# Nanobody design against the Iodobacter DUF6869 domain-containing protein

This site on the DUF6869 domain-containing protein from Iodobacter mixes two kinds of chemistry. Its helices present aromatic rings alongside acidic side chains, so a binder has to cover hydrophobic surface without stranding charged groups away from water.

Target sequence: MNQPPVISPELISAWIKIQHAGAESEIADQLWWAWEEVFFFSQKNPEHTFAFILATLREDSSNKIMANLSAGPLEDLIENFGESMIEKIEQEAKTNPLFASLLGGVWQGSTPDEIWSRVTAAWDRRGWDGLPDE

Starting nanobody (VHH): QVQLQESGGGVVGPGGSLRLACAFSGRDVTILYIAWFRQTPGEERDFVAAINLKGGSTSYGDFVEGRFTITRDNAKNTVNLQMNFLKPEDTADYYCAAIVRRRPYGPYYYWGQGTQVTVSS

Computed backbone of the complex, before any changes:
């Protein structure tokens, strides 16, 4: 009960399928509940969002998933909950090279400068400089 | 594309009410949700409320505590946010956003210009 949130394997699998199939596919339409769930907890529940990002990254670290995790729930997490989550983000980036790389795909958006400077200090952007425009 | 225009902001005393409106239009794109966010300079963005344009389901940020109601005007492309029992901490710029299914990556937001709400003591 005091452990990190456990994320449903069904949610992770469904969300990943949406990203690979494409947003206008029949698969995305049928699995829309998964997109909705991720979107809404990224606005309201930072611990759940963080757990989802890590679990999903362990399951699938392909370029498409990396791009969609960073531009979706990770960016939302930082914009909405950066102050409360920045220490966890920094610690994960130190010990998880995939997460440090994922962090490199985040845009500042509305993130306050104080938090943003810590994000940029923690990330590894080497993999992002040549990403294809998809 | 998607255009959004907020209105209804202003100055009100504590305990007062305001009604924000978001007029939206989109061509060649399906809008899934209209949402309200708020932000003050130097602070993080707060999720206020969202409404699903297909089924009408709603979601609210925890700080709302039943004080705000998001509704869609069926006769118009307009989403309203009724804000009751306003507190000084509700002071912020309020932004309407359209959430669309983006190609090829995650959710995509279209943002209005914002409308200021000030709750003065």
């Amino acid at each position: 009960m005091n452990q990190p949130p456990v994320i449903s394997p069904e949610l992770i699998s469904a969300w990943i399928k949406i990203q690979h199939a494409g947003a206008e596919s029949e698969i995305a339409d049928q699995l829309w509940w998964a997109w909705e769930e991720v979107f809404f907890f990224s606005q309201k529940n930072p611990e759940h969002t963080f757990a989802f990002i890590l679990a999903t990254l362990r399951e699938d670290s392909s370029n498409k998933i990396m791009a969609n995790l960073s531009a979706g729930p990770l960016e939302d997490l930082i914009e909405n909950f950066g102050e409360s989550m920045i220490e966890k983000i920094e610690q994960e980036a130190k010990t998880n090279p995939l997460f440090a790389s994922l962090l490199g795909g985040v845009w500042q958006g509305s993130t306050p400068d104080e938090i943003w400077s810590r994000v940029t200090a923690a990330w590894d952007r080497r993999g992002w400089d040549g990403l294809p425009d998809e | 594309q998607v255009q959004l225009q907020e209105s209804g902001g202003g100055v009100v005393g504590p305990g007062g009410s305001l009604r924000l409106a978001c007029a939206f239009s989109g061509r060649d794109v399906t809008i899934l949700y209209i949402a309200w966010f708020r932000q003050t300079p130097g602070e993080e963005r707060d999720f206020v409320a969202a409404i699903n344009l297909k089924g009408g389901s709603t979601s609210y940020g925890d700080f709302v505590e039943g004080r705000f109601t998001i509704t869609r005007d069926n006769a118009k492309n307009t989403v309203n946010l009724q804000m009751n029992f306003l507190k000084p901490e509700d002071t912020a710029d309020y932004y309407c956003a359209a959430i669309v299914r983006r190609r090829p990556y995650g959710p995509y937001y279209y943002w209005g210009q914002g409308t200021q709400v000030t709750v003065s003591s």

All structures and binding outcomes here are computed predictions, not assay measurements. Numbering runs sequentially along each chain and follows no antibody scheme.

At the start, the binder's CDR loops meet the target's Trp32, Trp35, Glu36, Phe39 and Phe40, while its framework reaches the target's Gln43, Lys44 and the stretch from Asp76 to Glu83. Each design is made from, and compared with, the best one so far, called the template.

1. With Y109M, predicted affinity falls. In the template, Tyr109 of CDR3 rests against the target's Phe39 and hydrogen-bonds to its Gln43 and Asp76. Methionine offers hydrophobic bulk but no hydrogen-bond donor, which may be the problem. The mutant cannot be placed reliably on the target, and the template stays.

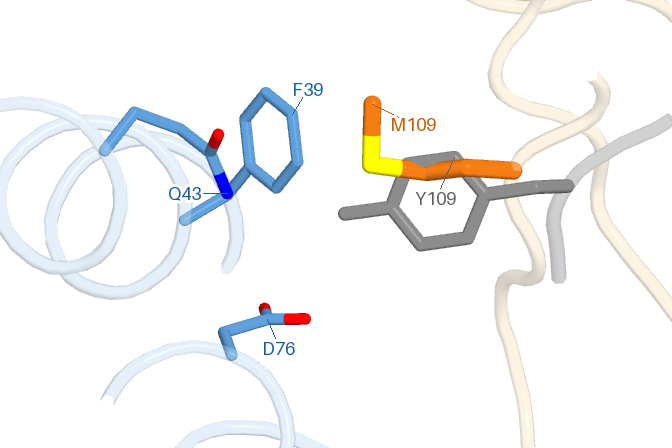
Y109M beside target Phe39, Gln43 and Asp76, with the old side chain gray, the new one orange and target residues blue. The close-ups each come from a single predicted structure, whose polar contacts are dashed; the text goes by what most predictions agree on, which may be fewer bonds.

2. R101K+Y109W is predicted to be deleterious. Arg101 in CDR3 forms a salt bridge with target Asp29, hydrogen-bonds to the Ala23 backbone and touches Trp32. Lysine keeps the charge without the flat guanidinium group, while tryptophan at binder position 109 adds bulk and removes the hydroxyl. No dependable binding mode emerges, and the two effects cannot be separated.

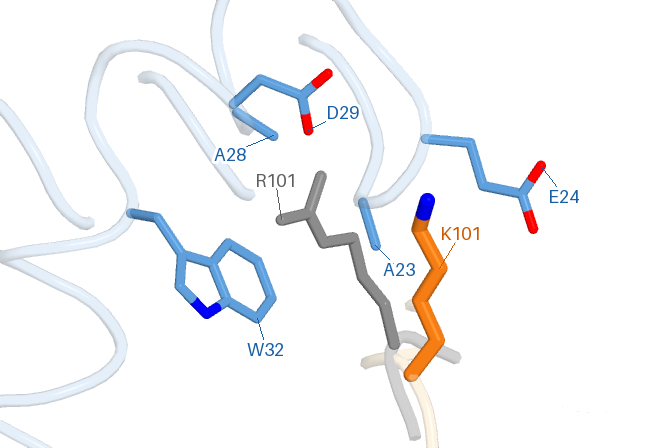
R101K with target Ala23, Glu24, Asp29 and Trp32.

3. Predicted affinity falls for Y33L+P107I. Tyr33 in CDR1 lies against target Trp35, Glu36 and Phe40 and hydrogen-bonds to Glu36, which leucine cannot do. Pro107 in CDR3 has no lasting contact, although replacing it could alter the loop's shape. The mutant's placement is uncertain, and either change could be responsible.

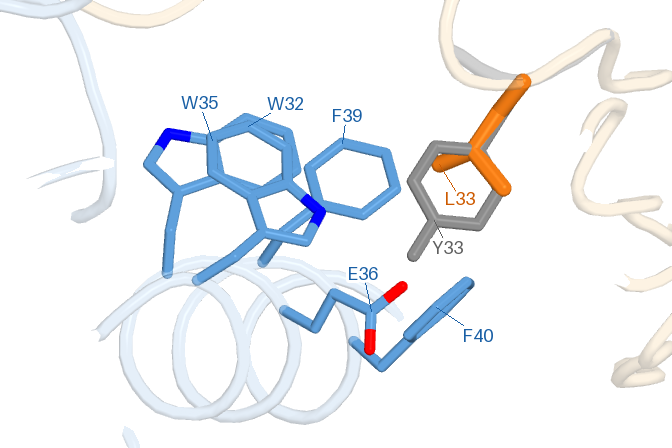
Y33L overlaid on the template's pose, with target Trp32, Trp35, Glu36, Phe39 and Phe40.

4. L32H+N52K lowers predicted affinity. Leu32 in CDR1 touches target Trp32, and Asn52 in CDR2 hydrogen-bonds to target Glu36. A lysine near a glutamate looks attractive, but it may be too long for this spot, and histidine is more polar than the leucine it replaces. There is no trustworthy structure in which to check either idea.

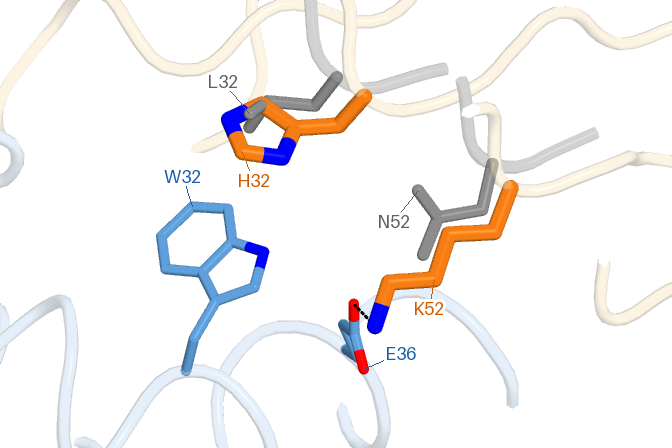
N52K and L32H with target Trp32 and Glu36.

5. The pair A50K+Y109S is predicted to be deleterious. Ala50 in CDR2 only grazes target Phe40, so lysine may force a long, charged chain against that ring. Serine at binder position 109 is probably too short to reach tyrosine's partners. The complex is poorly defined, and the starting design remains the template.

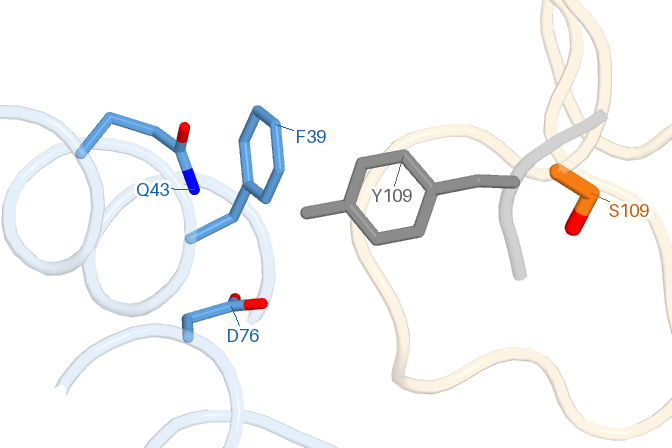
Y109S with target Phe39, Gln43 and Asp76.

6. With Y109R, predicted affinity rises sharply. Arginine gives up tyrosine's packing against target Phe39, keeps the hydrogen bond to Gln43 and forms salt bridges with Asp76 and Glu79. A long, positive side chain appears to suit this acidic patch. Elsewhere, binder Tyr33 gains a hydrogen bond to target Trp32, while some framework contacts go, including the bridge from binder Arg45 to target Asp76. This design becomes the template.

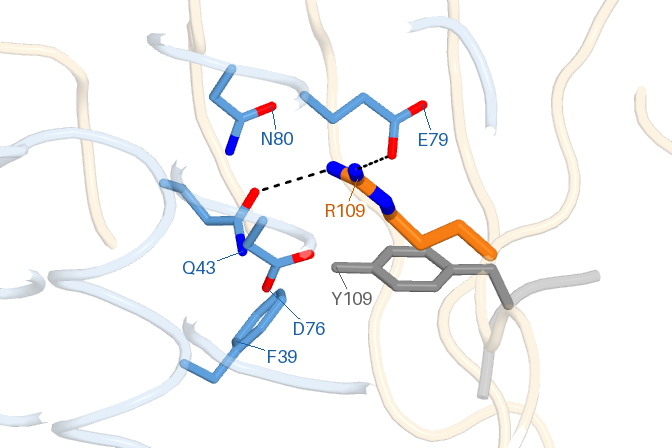
Y109R with target Phe39, Gln43, Asp76, Glu79 and Asn80.

7. Y105F+Y108R is predicted to be beneficial. Both mutations lie in CDR3. Phe105 leans on target Ala67 as the tyrosine did, and Arg108 finds no steady partner where Tyr108 brushed target Ala71. The contacts do not explain the gain, though extra positive charge might help near an acidic target. Both mutations are carried forward.

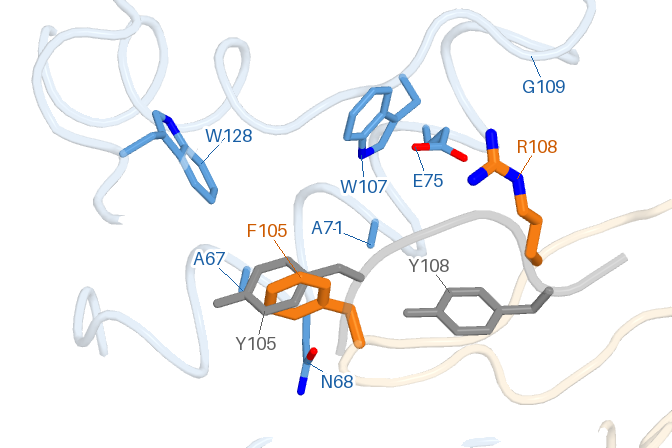
Y105F and Y108R with target residues including Ala67, Asn68, Ala71, Glu75 and Trp107.

8. Predicted affinity rises with G55R+R101L. Gly55 in CDR2 has no stable contact, whereas arginine there forms a salt bridge with target Asp29 and lies against Trp32. In CDR3, position 101 moves from target Ala23 to Trp35 on becoming leucine. Binder Pro107 picks up target Phe39, while binder Phe105 and Arg109 lose target Ala67 and Asp76 respectively. The new charge pair and the hydrophobic packing may each contribute, and both mutations enter the template.

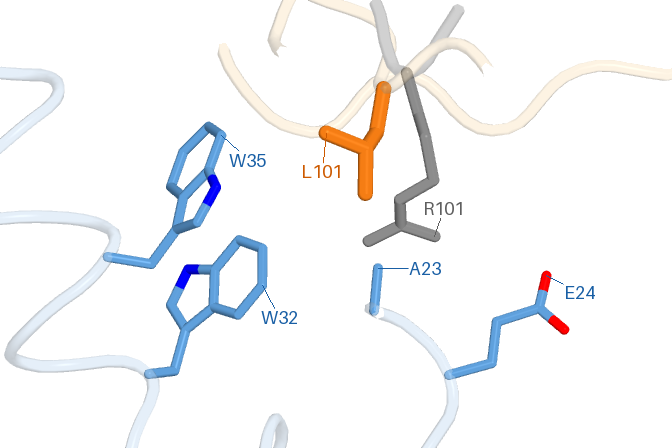
R101L with target Ala23, Glu24, Trp32 and Trp35.

9. I99V+F105Y+P107A, all in CDR3, is predicted to be beneficial. Val99 keeps isoleucine's contact with target Phe39. Tyr105 reaches target Ala67 and Leu131, where phenylalanine only skimmed Asn68, and Ala107 retains proline's contact with target Trp35 but not Phe39. Binder Leu101 trades target Trp35 for Glu24, binder Leu32 gains Trp35, and binder Arg102 gains target Trp107. The loop may be settling differently, but no single mutation can take the credit. All three are kept.

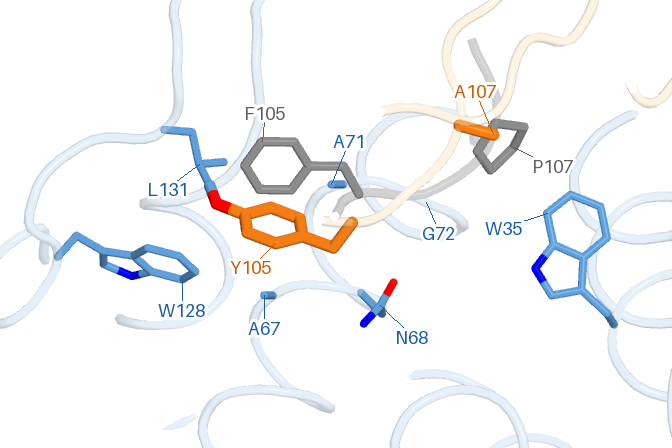
F105Y and P107A with target residues including Trp35, Ala67, Asn68 and Leu131.

10. Y33F makes predicted affinity fall steeply. The template's Tyr33 hydrogen-bonds to target Trp32 and Glu36 while its ring nestles among Trp35, Phe39 and Phe40. Phenylalanine lacks only the hydroxyl, yet the mutant has no reliable binding mode. This suggests that the hydrogen bonds are central and that ring packing alone is insufficient.

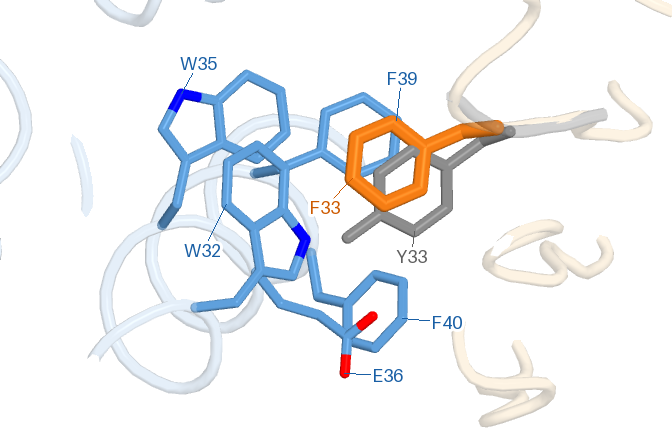
Y33F overlaid on the template's pose, with target Trp32, Trp35, Glu36, Phe39 and Phe40.

11. Y33H is predicted to be strongly deleterious. Histidine is aromatic and can form hydrogen bonds, but its smaller ring probably cannot reach target Trp32 and Glu36 while filling the space that tyrosine occupies. The binder's position is left uncertain, and Tyr33 stays.

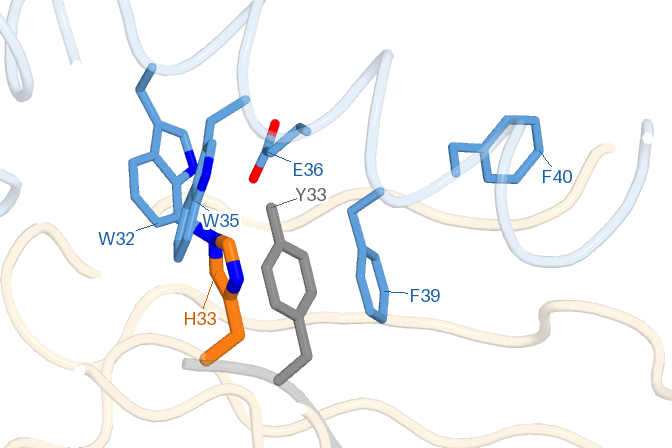
Y33H with target Trp32, Trp35, Glu36, Phe39 and Phe40.

12. For A107V, predicted affinity falls a long way. Valine at this CDR3 position touches target Trp35 just as alanine does, so the contacts do not account for the loss. One possibility is that a branched side chain crowds the site or strains the loop. The template keeps alanine.

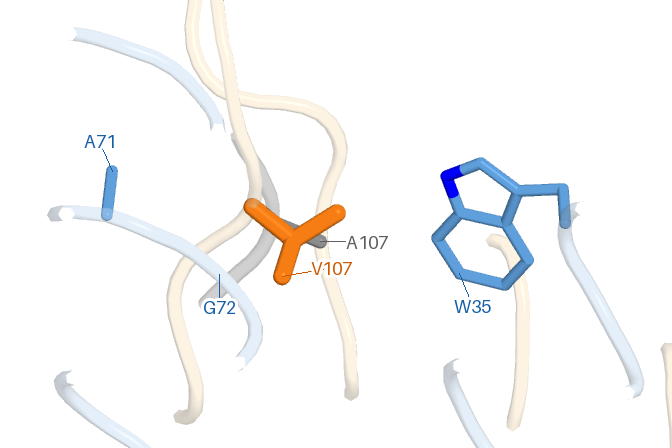
A107V with target Trp35, Ala71 and Gly72.

13. L53W+R109S brings a large fall in predicted affinity. In this template, binder Arg109 hydrogen-bonds to target Gln43 and Asn80 and pairs with both Asp76 and Glu79. Serine has neither the reach nor the charge for that. Leu53 in CDR2 has no regular contact to lose, but with no credible pose for the mutant, harm from the bulky tryptophan cannot be excluded.

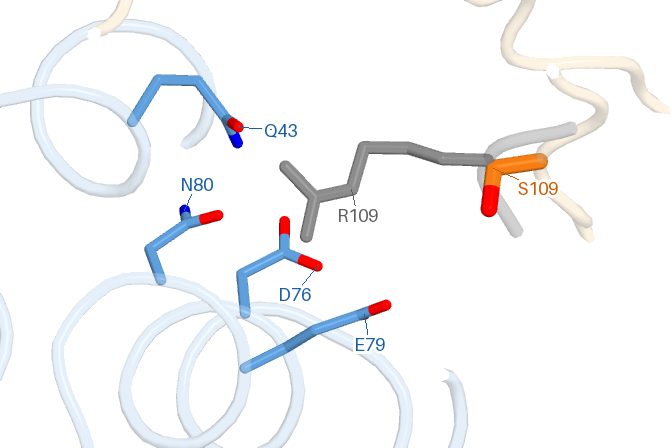
R109S overlaid on the template's pose, with target Gln43, Asp76, Glu79 and Asn80.

14. R55T+Y105L is predicted to be highly deleterious. Thr55 in CDR2 loses arginine's hold on target Asp29 and Trp32. In CDR3, Leu105 leaves target Ala67 and Leu131 for a patch that includes Ile18, Gln19, Ala23 and Trp32. The binder shifts, and its Lys54 and Ser57 let go of target Asp29 and Glu36 respectively. The new packing apparently fails to compensate, though either mutation could drive the shift.

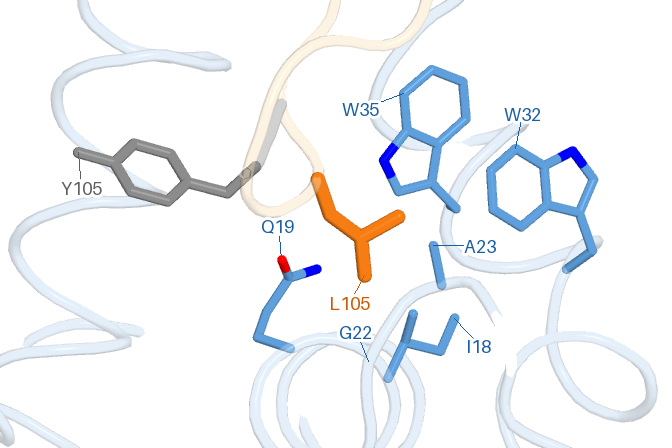
Y105L with the old binder overlaid on the new pose, near target Ile18, Gln19, Ala23, Trp32 and Trp35.

15. Predicted affinity falls sharply with Y33N+A107F. Asparagine at binder position 33 is polar but lacks the ring and length with which tyrosine spans the target's aromatic cluster and Glu36. Phenylalanine at binder position 107 puts a large ring where a methyl group meets target Trp35. Both plausibly hurt, and no convincing complex results.

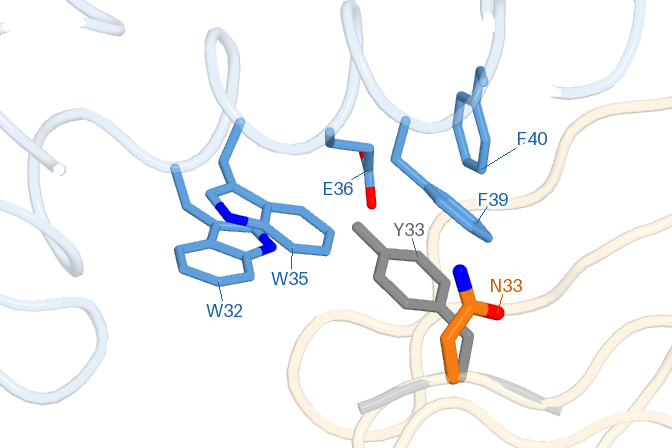
Y33N overlaid on the template's pose, with target Trp32, Trp35, Glu36, Phe39 and Phe40.

16. L32F+R102K is predicted to be strongly deleterious. Phe32 in CDR1 keeps leucine's contact with target Trp32 but loses Trp35, and Lys102 in CDR3 does not maintain arginine's packing against target Trp107. Binder Lys54 and Leu101 also part from target Asp29 and Glu24. Each mutation preserves charge or hydrophobic character, so shape seems to matter at one or both positions.

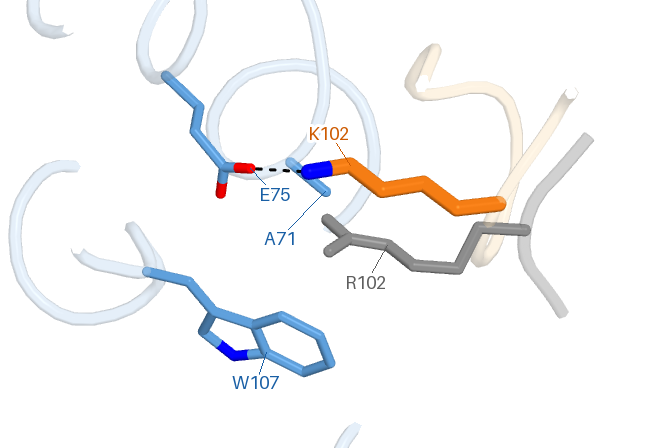
R102K with target Ala71, Glu75 and Trp107.

17. With L32D+L101V+R109E, predicted affinity falls heavily. Binder Asp32 loses leucine's contacts with target Trp32 and Trp35, and binder Val101 moves onto those rings from target Ala23 and Glu24. Binder Glu109 makes only glancing contact with target Phe39 and Gln43, and is probably repelled by Asp76 and Glu79. The pose shifts, and the loss cannot be apportioned among the mutations.

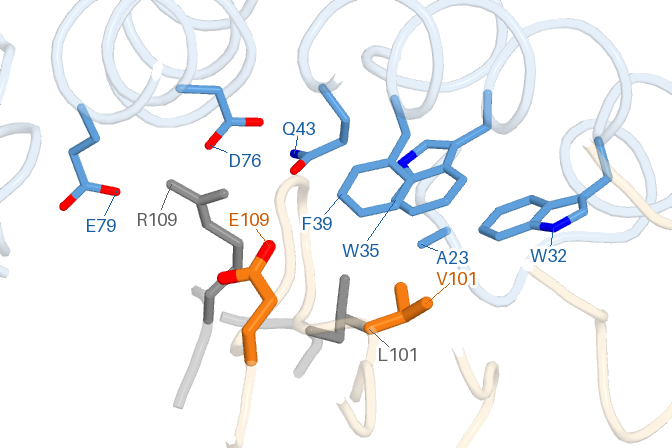
R109E and L101V with target residues including Trp32, Trp35, Gln43, Asp76 and Glu79.

18. Y33P+R55N+S57G is predicted to be severely deleterious. Proline removes the ring and hydroxyl of binder Tyr33 and constrains the CDR1 backbone. In CDR2, asparagine cannot reproduce Arg55's salt bridge to target Asp29, and glycine lacks the hydroxyl of Ser57, which bonds to target Glu36. The mutant has no well-defined pose, and the template is unchanged.

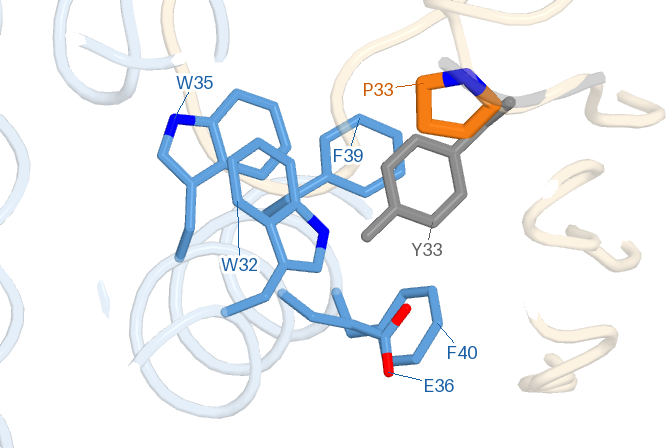
Y33P overlaid on the template's pose, with target Trp32, Trp35, Glu36, Phe39 and Phe40.

Design 9 is the best overall, with a confidently modelled interface and a predicted affinity far above that of the start. It carries G55R+I99V+R101L+P107A+Y108R+Y109R, with position 105 back at tyrosine.

Final sequence: QVQLQESGGGVVGPGGSLRLACAFSGRDVTILYIAWFRQTPGEERDFVAAINLKRGSTSYGDFVEGRFTITRDNAKNTVNLQMNFLKPEDTADYYCAAVVLRRPYGARRYWGQGTQVTVSS

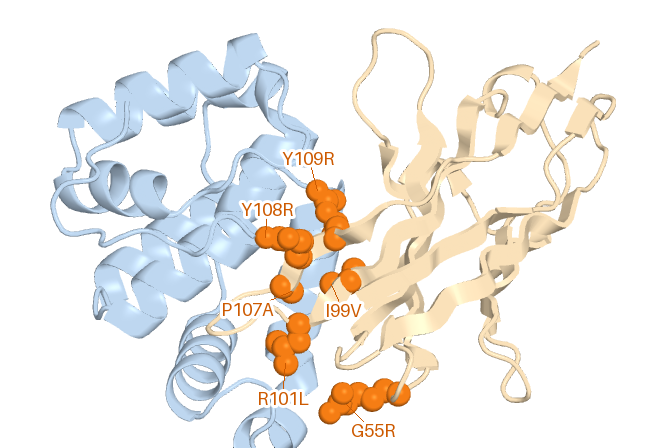
The whole final complex, with the target pale blue, the binder pale orange and side chains that differ from the start as orange spheres.

The predictions favor a binder that covers the target's aromatic cluster and sets positive charges against the acids on either side. The clearest preferences are tyrosine at binder position 33, which combines ring packing with hydrogen bonds to target Trp32 and Glu36, and arginine at position 109, facing target Asp76 and Glu79. At binder position 107, against target Trp35, the small alanine is favored over valine.

Other preferences rest on combined mutations or modelled contacts alone. In CDR2, basic Lys54 and Arg55 meet target Asp29, while the short, polar Asn52 and Ser57 bond to target Glu36. The binder's Leu32, Val99, Leu101 and Tyr105 supply hydrophobic packing, and its Arg102 and Arg108 lie against target Trp107. Framework residues, including Phe37 and Phe47 against target Gln43, extend the interface.

The predictions argue against replacing binder Tyr33, even with another aromatic residue, and against branching or added bulk at position 107. Designs with a short or acidic side chain at 109 also fare poorly, as do those that give up Leu32 or Arg55, although those changes are seen only in combination with others.